# Fitting a nanobody to a helical site on sulfide:quinone oxidoreductase

How can one binder cover exposed leucines while also accommodating nearby acids, a lysine and polar glutamines? That is the problem posed by this largely helical site on sulfide:quinone oxidoreductase from Gammaproteobacteria. All structures and binding effects here come from prediction rather than measurement.

Target sequence: MKAKQVTDDFAVAEQLTADDVDMMAAAGFKTIICNRPDGESHGQPLRAEIQAVAEDHDMVFKYIPVVSGQLSLEDVAAFTEALDEAPKPVLAYCRSGTRSIQLWGLASGLKGMAPEEVVRLGAQAGYDLNGVAGWLAQQSEG

Starting nanobody: DVQLQASGGGSVQAGGSLRLSCVASQNILDFGLMGWYRQVPGSQRERVALILGNGIIYAGSVEGRFTISRDNAKNSIYLQMNNLKPEDSAVYYCRADGKDSYWGQGTQVTVSS

This is the structural model for those sequences.
């Protein structure tokens, strides 16, 4: 299980197992956000199983499912609210971490993080966020 | 330091209209997210209408009845509320996200039957 640090307060990961949640609790994470709809892959852990383990550790659990390729403004709004309200540090996961870090990048950019910094932090965590940065640049032209 | 001042609340009968205003103390082009939330006592604040960059979203319960707009010259956003219902009664808060999340103090809307 590999949590990929993005900022001091936020990390992303691939699909979690119950054992991974135990490790995230020991590492001090206070919130898990699941961005993966149930039923995407054979053998995928149910979100409710992950949630139950997180809540047994007194972690906050939030479910903001994003269908691959169908990230919407409603998803960004929900993710922005979750980051604002949730106890830190936060771990977000999906299948590969990509949807989770895209949501983070959009939320962070809409809160004023420079698109170049979004790209830099994304690359530090192992993700290419140039598409997110392009979208953000177009939004600030309004 | 950002300050948001919400106004325009009041009492109206069901079917009536109100227009809320929110004036920011700085240039609203600096915010990527602006909008309106509402809260009834004992509940969490709920989204009503947001401007996210160039996009707009509405809560399903208000879609078609409420319209959010922005006036950059006046550093303001507005919420036009038409065909008001008793369930729209709440304290309405404006929100803007820049470096941090900023909230106005709220304005009370009361809709009577």
């Amino acid at each position: 299980m590999k949590a990929k640090q993005v900022t001091d307060d936020f990390a992303v990961a691939e699909q979690l197992t119950a054992d991974d949640v135990d490790m995230m609790a020991a590492a001090g994470f206070k919130t898990i956000i699941c961005n993966r709809p149930d039923g995407e892959s054979h053998g995928q852990p149910l979100r409710a199983e992950i949630q139950a383990v997180a809540e047994d550790h007194d972690m906050v659990f939030k479910y903001i499912p994003v269908v691959s390729g169908q990230l919407s403004l409603e998803d960004v709004a929900a993710f922005t609210e979750a980051l604002d309200e949730a106890p830190k540090p936060v771990l977000a996961y999906c299948r590969s971490g990509t949807r989770s870090i895209q949501l983070w990048g959009l939320a962070s950019g809409l809160k004023g993080m420079a698109p170049e910094e979004v790209v830099r932090l994304g690359a530090q965590a192992g993700y290419d966020l140039n598409g997110v940065a392009g979208w953000l640049a177009q939004q600030s032209e309004g | 330091d950002v300050q948001l001042q919400a106004s325009g609340g009041g009492s109206v009968q069901a079917g009536g209209s109100l227009r809320l205003s929110c004036v920011a103390s700085q240039n609203i082009l600096d915010f990527g997210l602006m909008g309106w939330y509402r809260q009834v006592p004992g509940s969490q604040r709920e989204r009503v209408a947001l401007i996210l960059g160039n996009g707009i979203i509405y809560a399903g319960s208000v879609e078609g009845r409420f319209t959010i707009s922005r006036d950059n010259a006046k550093n303001s956003i507005y919420l036009q509320m038409n065909n008001l219902k008793p369930e729209d009664s709440a304290v309405y808060y404006c929100r803007a996200d820049g470096k941090d999340s900023y909230w106005g103090q709220g304005t009370q809307v009361t809709v009577s039957s």

Numbering is sequential along each chain and follows no antibody scheme. Each trial mutates the parent, the best design so far.

## The CDR loops

What happens with histidine in place of Gly55 and leucine in place of Ile57, both in the binder's CDR2?

Result: The pair is predicted to weaken binding greatly. In the parent, Gly55 grazes the target's Leu73 and Gln139, while Ile57 rests against its Leu73 and Glu74. The variant has no reliable pose, so crowding at 55 and altered packing at 57 both remain possible causes.

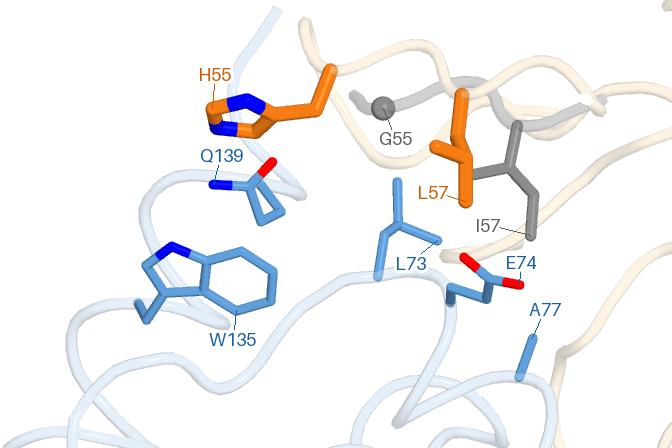
Histidine in place of Gly55 and leucine in place of Ile57 near target Leu73, Glu74 and Gln139, with old side chains gray, new ones orange and target residues blue. The close-ups each come from a single predicted structure, whose polar contacts are dashed; the description keeps to bonds found in a majority of the models.

How does CDR1 respond to alanine in place of Gly32?

Result: Binding is predicted to weaken sharply. Gly32 makes a backbone hydrogen bond with target Leu110. Alanine could in principle keep that bond, yet the complex becomes uncertain, and the contacts do not say why.

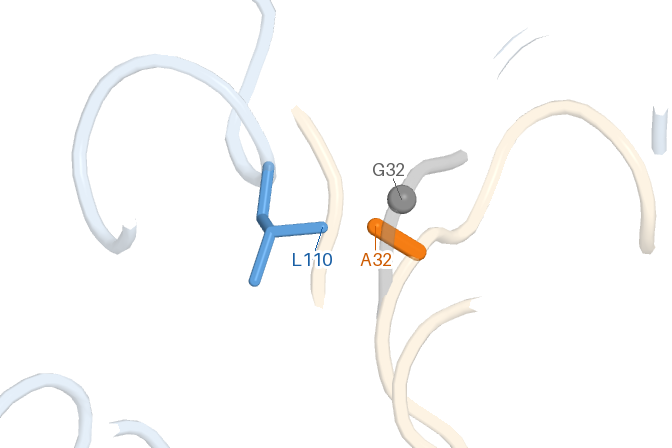
Alanine in place of Gly32, beside target Leu110.

What about arginine in place of Asn54 in CDR2, with threonine in place of Ser101 in CDR3?

Result: Together they are predicted to weaken binding severely. Asn54 hydrogen-bonds to target Gln138 and Gln139, and Ser101 to target Asp84 and Lys111. Two polar sites change at once and no dependable pose emerges, so neither mutation can be singled out.

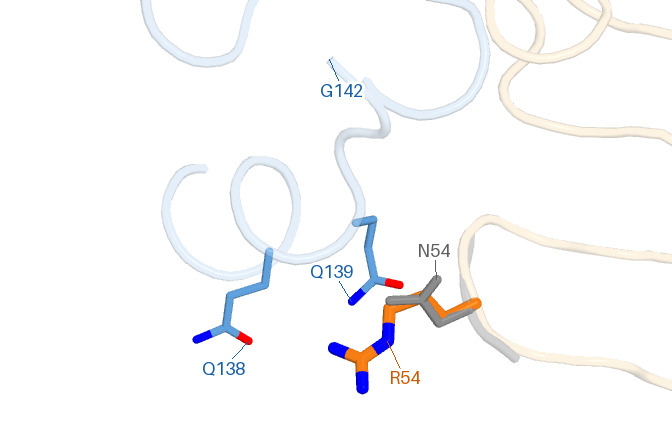
Arginine in place of Asn54, near target Gln138, Gln139 and Gly142.

What follows from asparagine in place of Gly53 in CDR2 and aspartate in place of Arg95 in CDR3?

Result: Predicted binding weakens greatly. Gly53 only brushes target Leu110 and Gln139, and Arg95 lies near the target's similarly charged Lys111. The variant cannot be placed reliably. Reversing the charge might just exchange one repulsion for another, since target Glu81 and Asp84 are nearby, but losing the glycine could also matter.

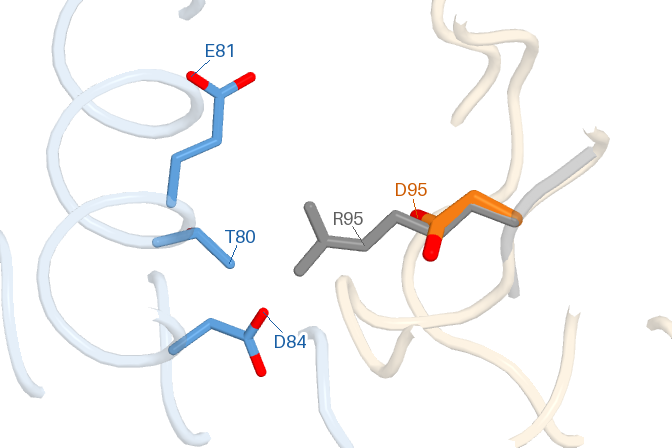
Aspartate in place of Arg95, overlaid on the parent's pose near target Thr80, Glu81 and Asp84.

And tyrosine in place of Gly32 in CDR1?

Result: This mutation is predicted to weaken binding drastically. With no trustworthy pose, the fate of the backbone bond to target Leu110 is unknown. The rigid ring may fit poorly here.

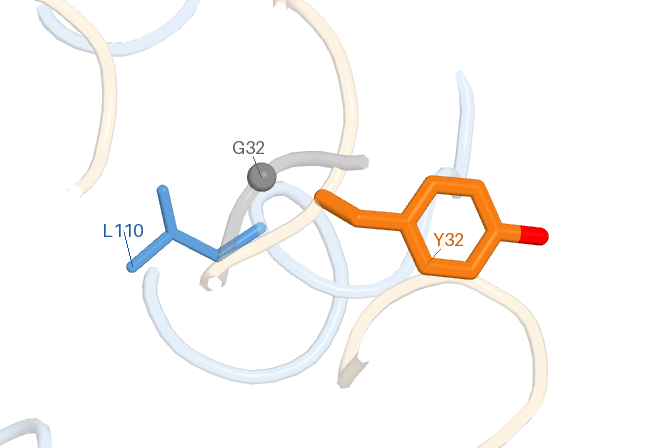
Tyrosine in place of Gly32, overlaid on the parent's pose beside target Leu110.

## Along the target helix from Leu73 to Asp84

What does asparagine in place of Asp97 do in CDR3?

Result: It is predicted to strengthen binding greatly, and the variant becomes the parent. Asp97 lies against target Lys111, whereas Asn97 hydrogen-bonds to target Asp84. An amide can donate a hydrogen bond to that acid without repelling it, which plausibly helps. Elsewhere, binder Ser101 loses both its hydrogen bonds to the target, and binder Leu52 shifts from target Leu73 to Val76.

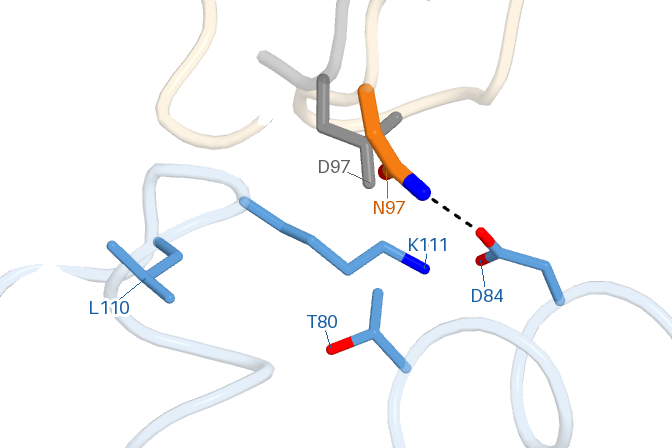
Asparagine in place of Asp97, near target Asp84 and Lys111.

How does CDR2 fare with leucine in place of Gly55?

Result: Binding is predicted to weaken steeply. Glycine's glancing contacts with target Leu73 and Gln139 give way to an uncertain complex. As the earlier histidine variant also suggests, this position may need glycine's small size or backbone freedom.

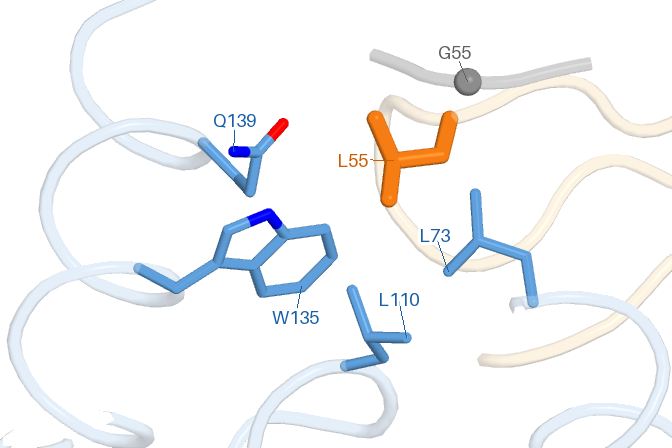
Leucine in place of Gly55, near target Leu73, Trp135 and Gln139.

Next door, what comes of phenylalanine in place of Ile56?

Result: The mutation is predicted to weaken binding. Both side chains merely skim target Leu73, so the contacts leave the loss unexplained.

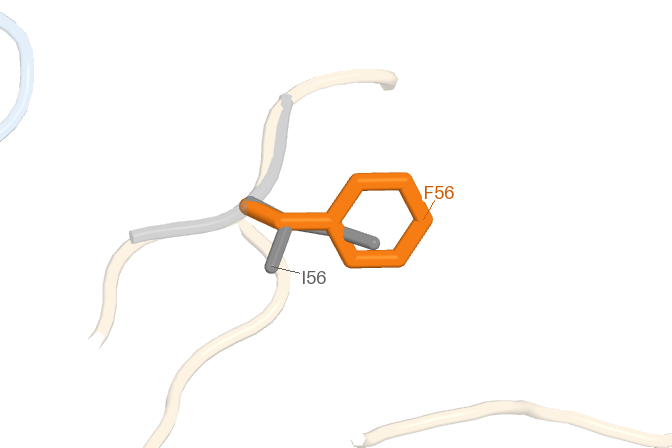
Phenylalanine in place of Ile56, with no target residue close enough to draw.

What if the binder carries histidine in place of Leu33 in CDR1 and phenylalanine in place of Leu50 in CDR2?

Result: The combination is predicted to weaken binding greatly. Leu33 sits against target Thr80, and Leu50 lightly touches target Ala77. Rings may fit badly against this helix, though the variant yields no firm pose and the two effects cannot be separated.

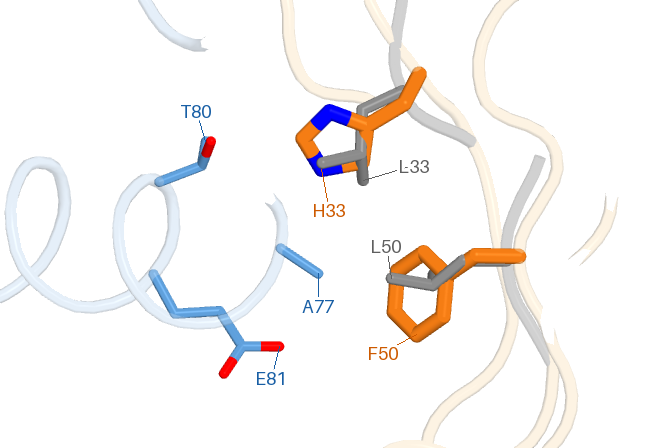
Histidine in place of Leu33 and phenylalanine in place of Leu50, overlaid on the parent's pose near target Ala77, Thr80 and Glu81.

## Around target Leu110 and Gln139

What happens in CDR1 with leucine in place of Gly32?

Result: Leucine is predicted to strengthen binding and is carried forward. The backbone bond to target Leu110 gives way to packing against Leu110 and Gln139, while binder Asn54 gains a hydrogen bond to Gln139 and binder Leu33 leaves target Thr80. Leucine may reach surface that alanine cannot and fit it better than tyrosine, although those trials used a different parent.

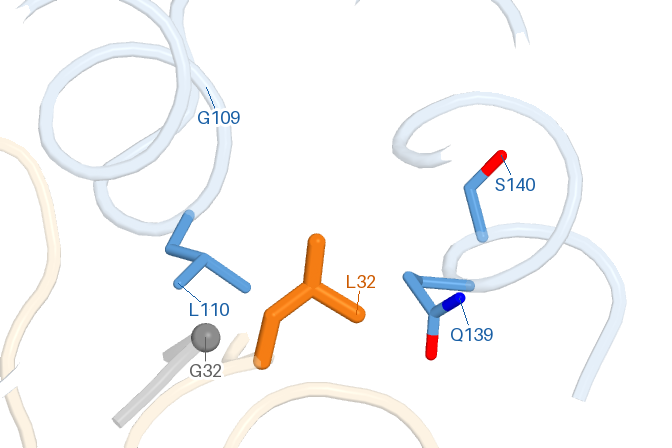
Leucine in place of Gly32, near target Leu110, Gln139 and Ser140.

How about arginine in place of Asn54 in CDR2, now with histidine in place of Gly98 in CDR3?

Result: Binding is predicted to strengthen, and both mutations join the parent. Arg54 keeps the backbone-mediated bonds with target Gln138 and Gln139 but lacks asparagine's extra bond to Gln139. His98 grazes target Gly112 as well as Lys111, and binder Leu33 regains target Thr80. Neither mutation earns sole credit, but arginine is evidently tolerated in this setting.

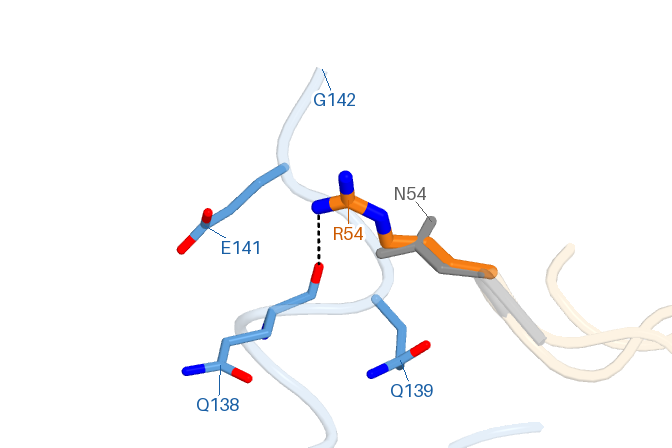
Arginine in place of Asn54, near target Gln138, Gln139 and Glu141.

What is the effect of serine in place of Leu52 in CDR2 and leucine in place of Lys99 in CDR3?

Result: These mutations are predicted to weaken binding severely. Leu52 covers target Val76, Ala77 and Leu110, while Lys99 bonds backbone to backbone with target Lys111. Small, polar serine would probably cover that nonpolar patch poorly, but the pose is uncertain and either mutation could be responsible.

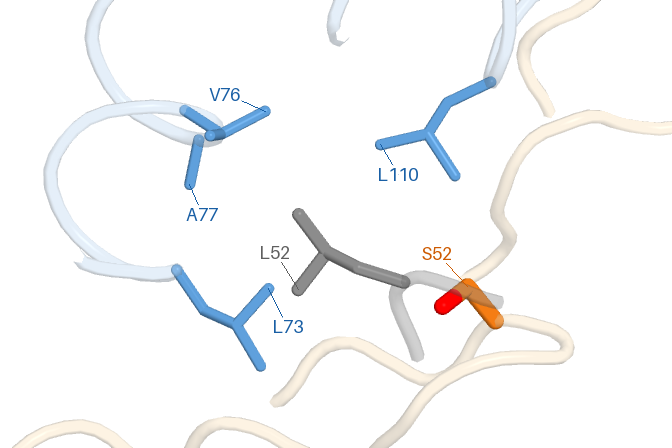
Serine in place of Leu52, overlaid on the parent's pose near target Leu73, Val76, Ala77 and Leu110.

## CDR3 beside target Asp84 and Lys111

What does glutamate in place of Asn97 do?

Result: Binding is predicted to stay about the same, and the parent is kept. Glutamate trades the hydrogen bond to target Asp84 for a salt bridge with target Lys111. Repulsion from Asp84, and binder Leu52's lost packing against target Val76 and Ala77, may cancel the benefit.

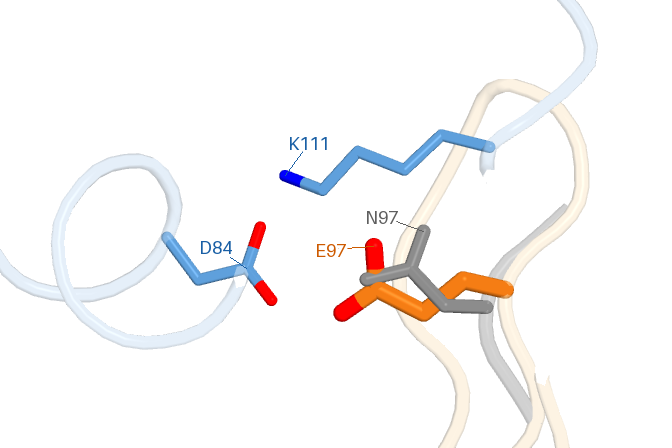
Glutamate in place of Asn97, beside target Asp84 and Lys111.

And aspartate in place of Lys99?

Result: The charge reversal is predicted to weaken binding greatly. The backbone bond with target Lys111 survives, and binder Ser101 gains a bond to target Asp84. However, binder Leu50 and Leu52 lose their packing around target Ala77, so the cost may arise away from the mutation itself.

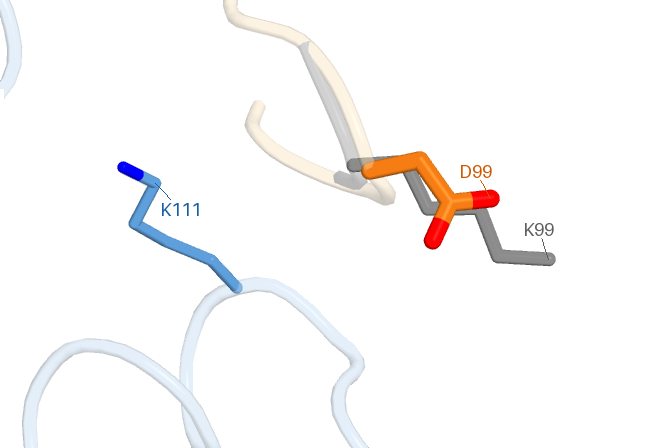
Aspartate in place of Lys99, beside target Lys111.

What happens with aspartate in place of Asn97, restoring the starting residue?

Result: The reversion is predicted to strengthen binding and gives the new parent. Aspartate gives up the hydrogen bond to target Asp84 and sits near its negative charge, but forms a salt bridge with target Lys111 that the starting design lacked. The intervening mutations may have changed how the loop sits. Glutamate makes the same contacts, so those alone do not explain aspartate's advantage.

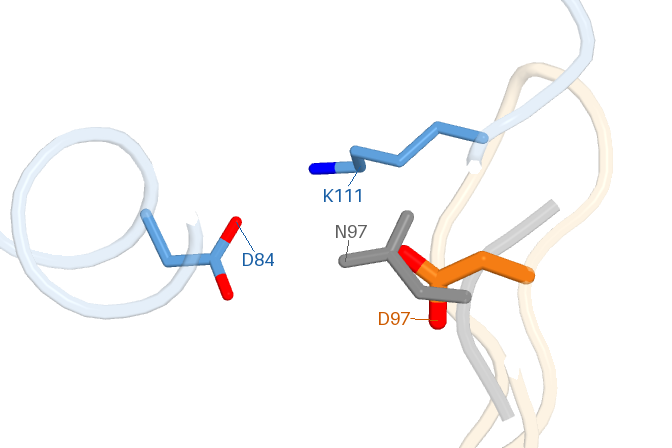
Aspartate in place of Asn97, beside target Asp84 and Lys111.

## The target's leucine patch and its rim

How does tyrosine in place of Leu52 fare in CDR2?

Result: Binding is predicted to weaken sharply. Leu52 now rests on target Leu73 and Leu110; tyrosine touches both and adds Val76 and Ala77. Broader contact need not mean a better fit, and the bulky ring or its hydroxyl may be costly on this nonpolar surface.

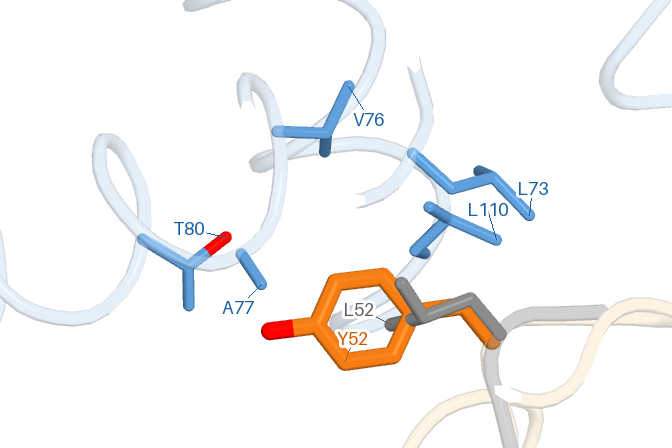
Tyrosine in place of Leu52, near target Leu73, Val76, Ala77 and Leu110.

What about an isomer, isoleucine in place of Leu52?

Result: It too is predicted to weaken binding, though by less. Contacts with target Leu73 and Leu110 persist, and binder Ser101 gains a bond to target Lys111. Branching nearer the backbone may suit the patch less well.

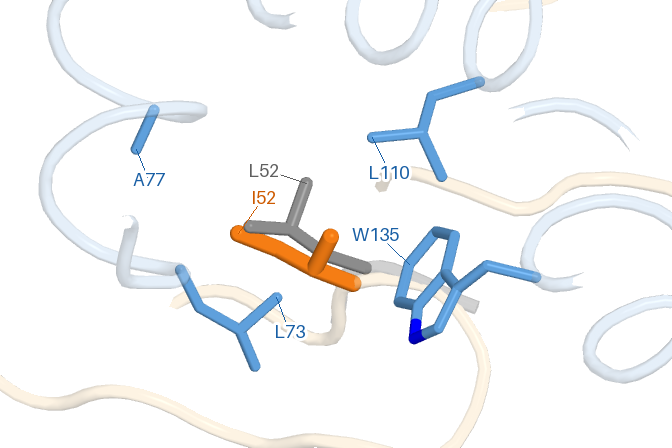
Isoleucine in place of Leu52, near target Leu73, Ala77, Leu110 and Trp135.

What follows from arginine in place of Leu32 in CDR1 and leucine in place of Arg54 in CDR2?

Result: The exchange is predicted to weaken binding greatly. Arg32 still meets target Leu110 and Ser140 but loses Gln139, while Leu54 keeps arginine's backbone bond and packing with Gln139. A charge against Leu110 may be unfavorable, although this trial does not isolate it.

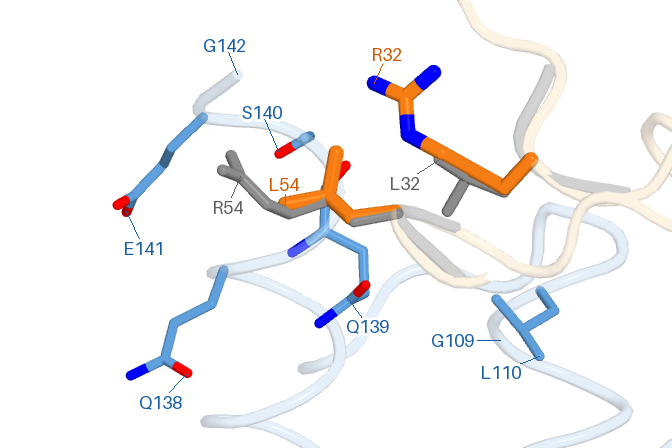
Arginine in place of Leu32 and leucine in place of Arg54, near target Leu110, Gln139 and Ser140.

## The whole interface

The best design carries leucine in place of Gly32, arginine in place of Asn54 and histidine in place of Gly98. It has a confidently modelled interface and is predicted to bind much more strongly than the starting nanobody.

Final sequence: DVQLQASGGGSVQAGGSLRLSCVASQNILDFLLMGWYRQVPGSQRERVALILGRGIIYAGSVEGRFTISRDNAKNSIYLQMNNLKPEDSAVYYCRADHKDSYWGQGTQVTVSS

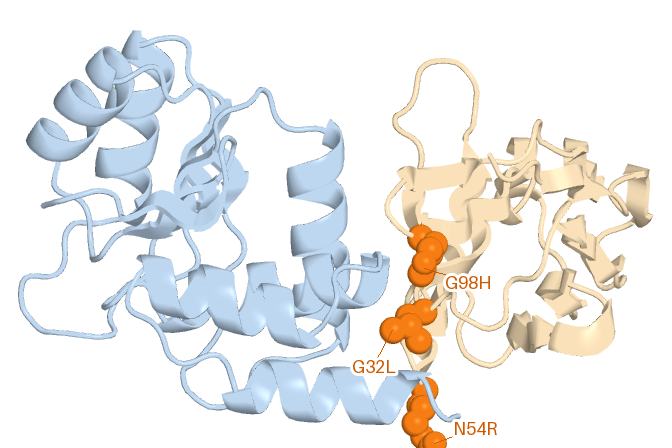
The final complex, with the target pale blue, the binder pale orange and side chains that differ from the start as orange spheres.

So what does this target want? The predictions favor well-shaped aliphatic side chains on its nonpolar surface: binder Leu32 and Leu33 on target Leu110, Leu52 across target Leu73 and Leu110, and Ile57 on target Leu73 and Glu74.

Polar contacts surround that packing. Binder Arg54 and Lys99 use their backbones to bond with target Gln139 and Lys111, respectively. Binder Arg95 pairs with target Asp84, and Asp97 with target Lys111, though the preference for acid or amide at 97 depends on the rest of the binder. Framework Tyr37 and Arg47, never mutated, engage target Glu81.

On the binder, the predictions favor keeping Gly55 and Ile56, and taking Arg54 and His98 together. They argue against alanine or tyrosine at 32, tyrosine or isoleucine at 52, and aspartate at 99.